User: The target is the YbaB/EbfC family DNA-binding protein from Actinomadura logoneensis.

Target sequence: MGMGDLDEAANRMSIIEDQVTEYTNRLDSAFALVSSSFFVGEIGDGLGTVVINGAGDLVEVNFAPERVCETRAQELSEKLMAALASARAEKFERLRGDLKRAAREIIF

Starting nanobody, numbered sequentially: QVQLVESGGGLVQPGGRLRLSCAASGFTSSIPLMQWYRQSPGTERELVAAIFPNLGITDYGDSVKGRFTISRDNAKTTVYLEMNSLKPEDTATYYCSALTRRSLYWGRGTQVTVSS

Advisor: All structures and binding effects here are computational predictions, not experimental measurements.

User: Does p.Asp59Tyr, in the binder's CDR2, weaken the predicted interaction with the target?

Advisor: Asp59 has no assignable contacts, since the starting design cannot be placed reliably. Yes, the edit weakens the predicted interaction. The mutant's placement is also uncertain, so contacts cannot explain why. The start remains the incumbent, the best design so far.

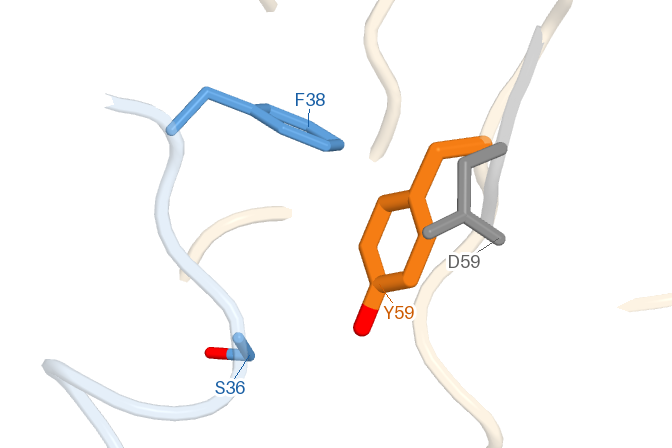
For p.Asp59Tyr, the old binder is overlaid on the new pose, with the old side chain gray, the new orange, and target Ser36 and Phe38 blue. Dashes in these pictures mark polar contacts in a single prediction; the text goes by what most predictions agree on, which may be fewer bonds.

User: Binder Leu55, in CDR2, likewise lacks reliable contacts. Is p.Leu55Ile bad news for modelled binding?

Advisor: Neither good nor bad, by prediction. Moving the side chain's branch point leaves the pose unresolved, and the incumbent stays.

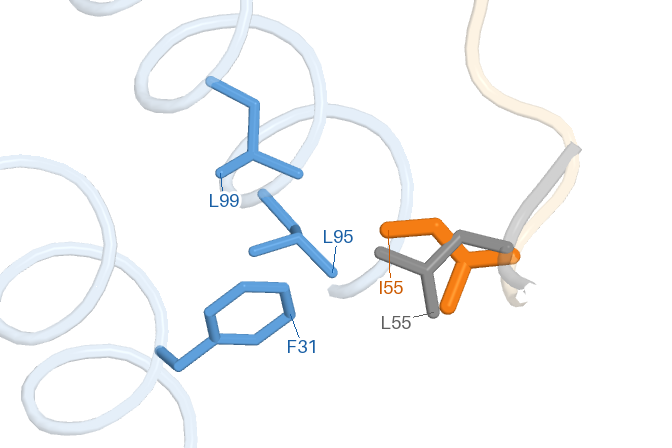
The p.Leu55Ile edit is shown with target Phe31, Leu95 and Leu99.

User: Summarise the binding consequence of p.Leu104Ile, at a CDR3 leucine with no established partners.

Advisor: Enhanced predicted binding, and this mutant becomes the incumbent. A credible pose appears, with binder Ile104 against target Val20 and Phe108. Isoleucine branches closer to the backbone, which may fit these hydrophobic partners better.

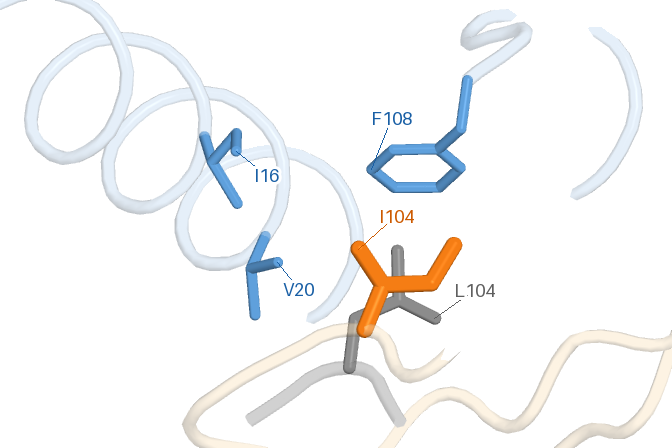
Target Ile16, Val20 and Phe108 appear around p.Leu104Ile.

User: Binder Asp59 now rests against target Lys100 and forms salt bridges with it and Arg104. Would p.Asp59Tyr be expected to bind less well than the incumbent?

Advisor: Yes, much weaker binding is predicted. The pose becomes uncertain again, plausibly because neutral tyrosine cannot replace the charge pairing that holds this arrangement.

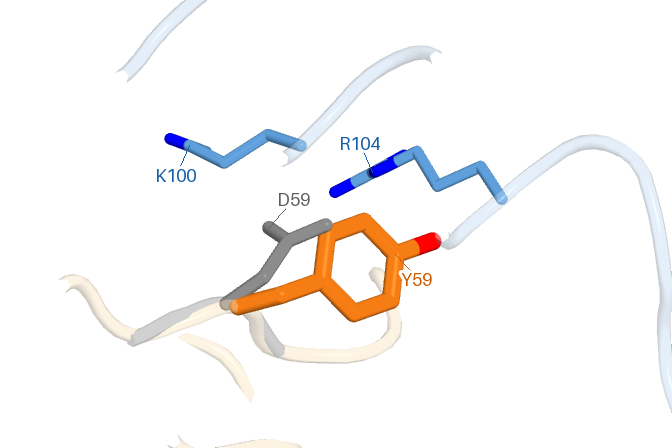
The p.Asp59Tyr mutant is overlaid on the earlier pose beside target Lys100 and Arg104.

User: Pro32, in CDR1, makes no consistent target contact. Does p.Pro32Leu weaken the predicted interaction?

Advisor: No, the modelled interaction tightens, and the edit is kept. Binder Leu32 meets target Leu27, probably burying more hydrophobic surface. Binder Leu33 moves from target Tyr23 to Ala103 and Ile106, and binder Ser97 gains target Phe108. Meanwhile, binder Leu99 and Arg101 release target Val20 and Thr24, respectively.

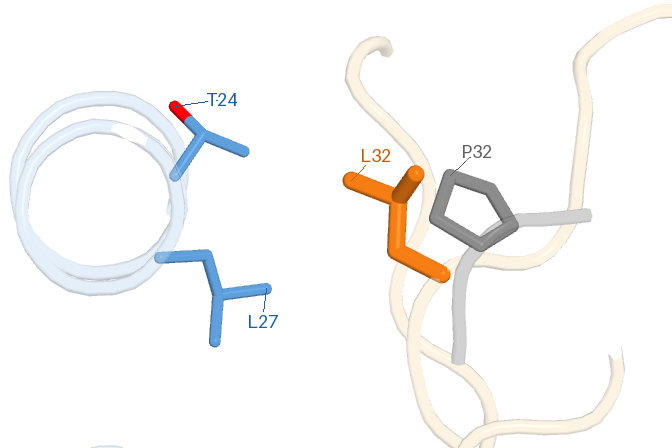
The p.Pro32Leu edit is shown with target Thr24 and Leu27.

User: The binder's Leu99, in CDR3, lies against target Tyr23 and Phe108. Is p.Leu99His bad news for computed binding?

Advisor: Yes, very bad news in the prediction. No dependable pose remains. Histidine's flat, polar ring probably substitutes poorly for an aliphatic side chain in this hydrophobic patch.

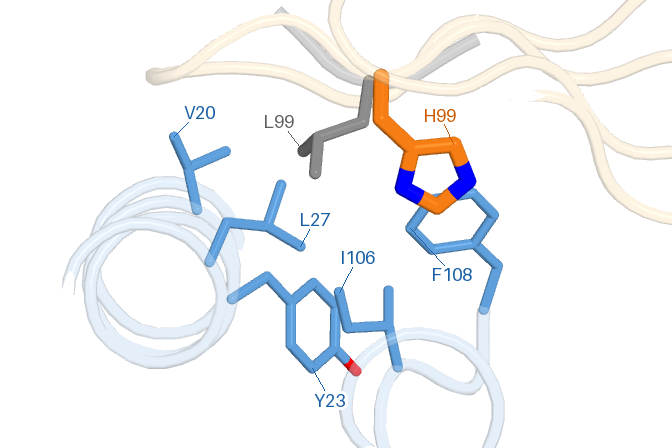
The p.Leu99His mutant is overlaid on the earlier pose with target Val20, Tyr23, Leu27, Ile106 and Phe108.

User: Binder Leu32 contacts target Leu27. Summarise the binding consequence of p.Leu32Phe.

Advisor: Greatly reduced predicted binding. Phe32 touches target Thr24 as well as Leu27, and binder Leu99 regains target Val20. However, binder Leu33 returns from target Ala103 and Ile106 to Tyr23, and binder Ser97 loses target Phe108. The bulkier ring seems to undo much of the arrangement that leucine allows.

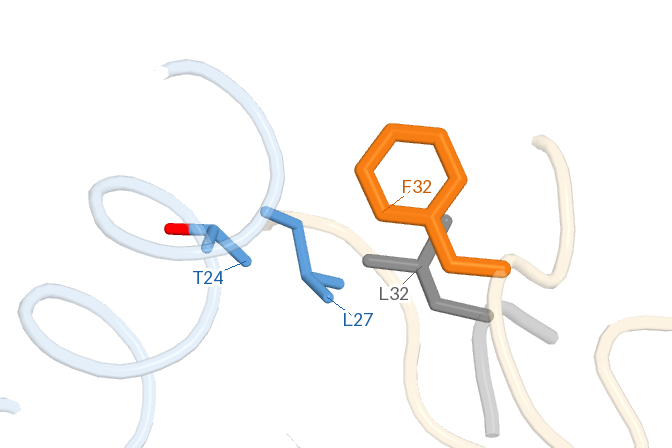
Target Thr24 and Leu27 appear beside p.Leu32Phe.

User: Leu33, in CDR1, sits against target Ala103 and Ile106. Would p.Leu33Gly be expected to bind less well than the incumbent?

Advisor: Yes, far weaker binding is expected. The binder can no longer be placed with confidence. Glycine removes the hydrophobic side chain and may also loosen the loop.

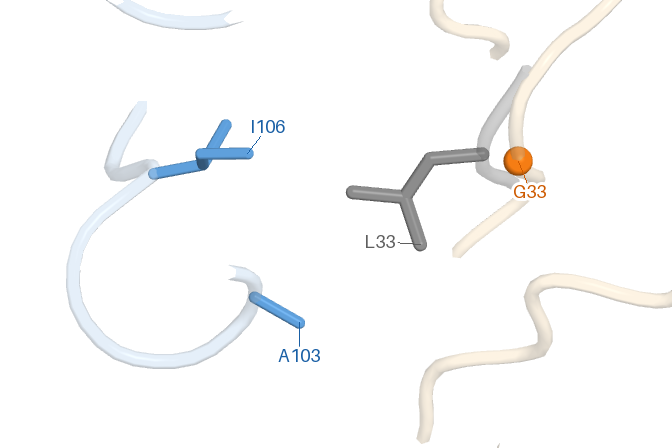
The p.Leu33Gly mutant is overlaid on the earlier pose beside target Ala103 and Ile106.

User: Arg102, in CDR3, only grazes target Val20. Does p.Arg102Ile weaken the modelled interaction?

Advisor: No, the computed interaction is essentially unaffected, and the incumbent stays. Isoleucine also just brushes Val20, suggesting that added hydrophobicity earns little where it cannot be buried.

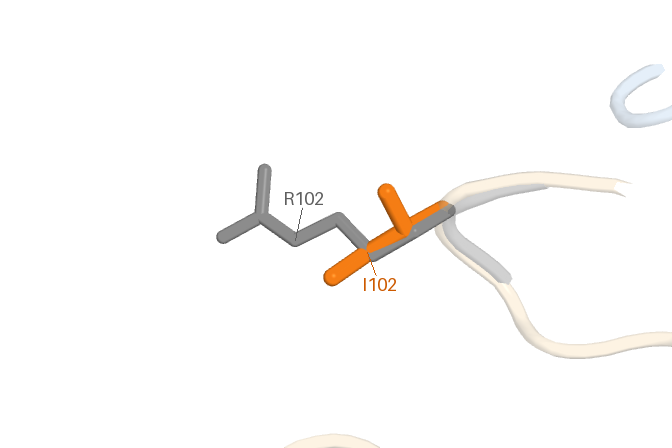
The p.Arg102Ile edit is shown with no target residue near enough to draw.

User: In the current incumbent, Asp59 touches target Lys100 and has a salt bridge only to Arg104. Is p.Asp59Tyr bad news here?

Advisor: No, it's predicted to be good news, and the edit is carried forward. Tyr59 lies against target Ala103 and Arg104. Binder Ile57 gains target Leu99, and binder Leu99 gains target Val20. Binder Leu33 and Tyr37 lose their packing against target Ala103 and Phe108, respectively, and binder Tyr60 loses its backbone hydrogen bond to target Arg104.

Only p.Pro32Leu separates this mutant from the previous attempt at tyrosine. It may reseat the binder so that a ring is worth more than the remaining salt bridge.

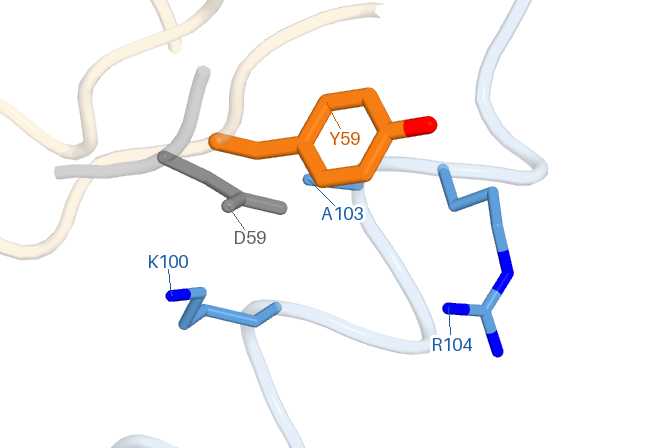
The p.Asp59Tyr edit is shown with target Lys100, Ala103 and Arg104.

User: Thr58, in CDR2, scarcely reaches target Lys100. Summarise the binding consequence of p.Thr58Asn.

Advisor: Sharply reduced predicted binding. Asn58 skims target Arg96 and Lys100. Binder Gln35 and Tyr37 gain packing against target Phe108, but binder Ile57 trades target Leu99 for Leu95, and binder Tyr59 loses target Arg104. Threonine may matter indirectly, by bracing the backbone between its neighbours.

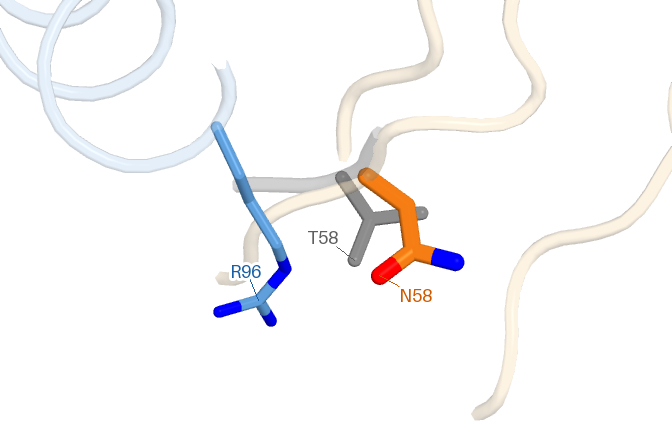
Target Arg96 appears beside p.Thr58Asn.

User: Binder Leu55 now leans on target Phe31. Would p.Leu55Ile be predicted to bind less well than the incumbent?

Advisor: Yes, much weaker binding is expected. Ile55 keeps Phe31, while binder Tyr59 exchanges target Arg104 for Lys100. Binder Ile57 gains target Leu95, and binder Tyr37 hydrogen-bonds to target Ile106's backbone. These contacts do not clearly explain the large drop. Perhaps branching matters only once there is a defined fit to disturb.

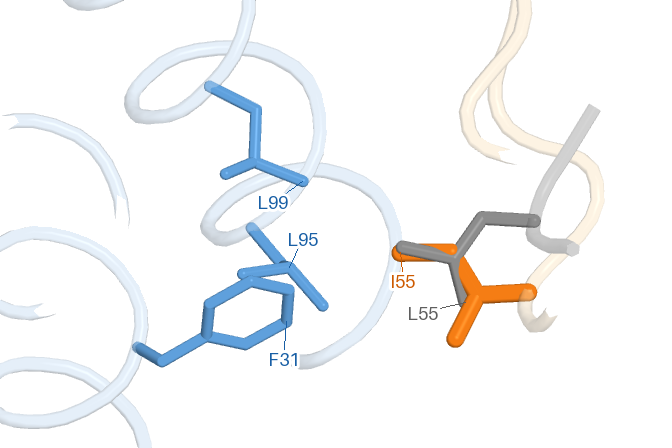
Target Phe31, Leu95 and Leu99 appear around p.Leu55Ile.

User: Phe52, in CDR2, nestles against target Leu27, Leu99 and Ala103. Does p.Phe52Asp weaken the computed interaction?

Advisor: Yes, it severely weakens the predicted interaction. No trustworthy pose emerges, probably because aspartate removes a broad packing surface and puts a charge among nonpolar residues.

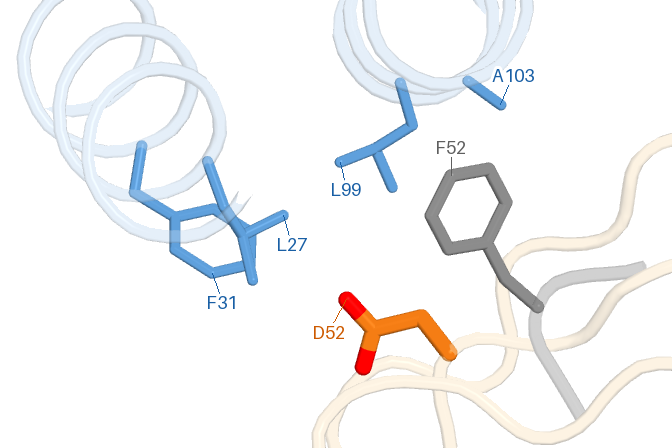
The p.Phe52Asp edit is shown with target Leu27, Phe31, Leu99 and Ala103.

User: Binder Leu33 now contacts just target Ile106. Is p.Leu33Arg bad news for modelled binding?

Advisor: Yes, the prediction is very bad news. The binder's placement becomes uncertain. Together with the glycine mutant, this suggests that the position needs nonpolar bulk, which a long, charged side chain supplies poorly.

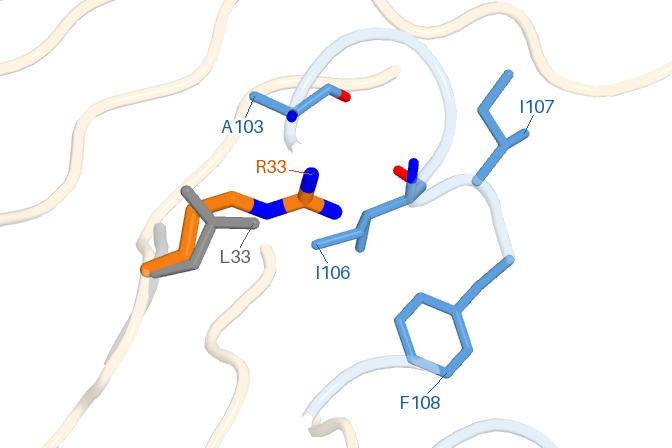
The p.Leu33Arg mutant is overlaid on the earlier pose with target Ala103, Ile106, Ile107 and Phe108.

User: Ser103, in CDR3, makes only glancing contact with target Val20. Summarise the binding consequence of p.Ser103Asn.

Advisor: Greatly reduced computed binding, with no reliable pose. So slight a contact does not explain this, though the loop may need a small residue to position binder Ile104.

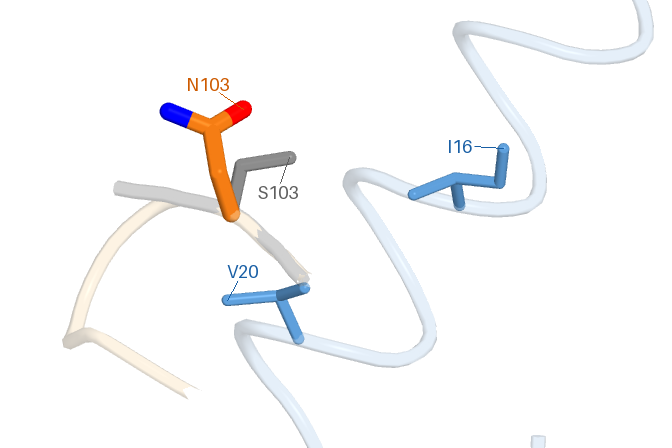
The p.Ser103Asn mutant is overlaid on the earlier pose beside target Ile16 and Val20.

User: Binder Tyr59 rests on target Ala103 and Arg104. Would p.Tyr59Leu be expected to bind less well than the incumbent?

Advisor: Yes, weaker binding is predicted. Leucine keeps both partners, and binder Gln35 and Tyr37 gain packing against target Phe108, but binder Ile57 shifts from target Leu99 to Lys100. Tyrosine's broad ring may seat CDR2 better.

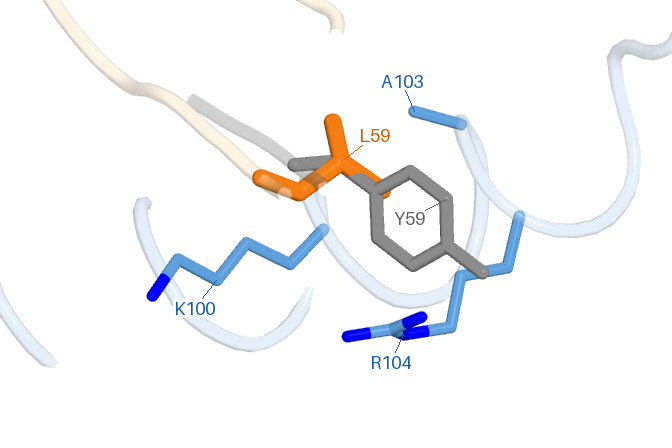
Target Lys100, Ala103 and Arg104 appear around p.Tyr59Leu.

User: Which design is best overall?

Advisor: The one combining p.Pro32Leu, p.Asp59Tyr and p.Leu104Ile. It has a confidently modelled interface and is predicted to bind far better than the start.

Final sequence: QVQLVESGGGLVQPGGRLRLSCAASGFTSSILLMQWYRQSPGTERELVAAIFPNLGITYYGDSVKGRFTISRDNAKTTVYLEMNSLKPEDTATYYCSALTRRSIYWGRGTQVTVSS

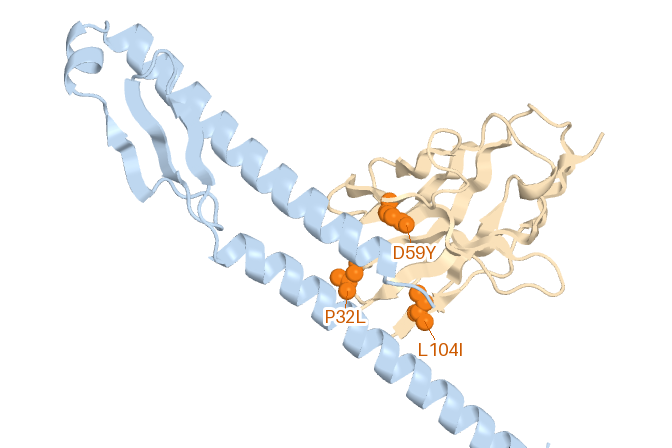
The final complex shows the target in pale blue and the binder in pale orange, with side chains that differ from the start as orange spheres.

User: What does this target want from a binder?

Advisor: The predictions favor closely fitted hydrophobic side chains along its helices. Binder Leu32 and aromatic Phe52 share target Leu27, binder Leu55 covers target Phe31, and binder Ile57 meets target Phe92, Arg96 and Leu99. Binder Tyr59 suits target Ala103 and Arg104, but helps only in the design already carrying Leu32. In CDR3, aliphatic Leu99 and Ile104 span target Val20 and Phe108, while positively charged Arg101 pairs with target Asp28.

At the target's terminal loop, binder Leu33 and Trp106 cover target Ile106 and Phe108, respectively. Binder Gln35, Tyr37 and Arg45 hydrogen-bond to that loop's backbone, though no edit tests them.

The predictions disfavor polar or charged replacements at binder positions 33, 52 and 99, glycine at 33, and an oversized ring at 32. They also favor leaving binder Leu55, Thr58 and Ser103 alone, since even conservative edits there can be costly once the fit is established.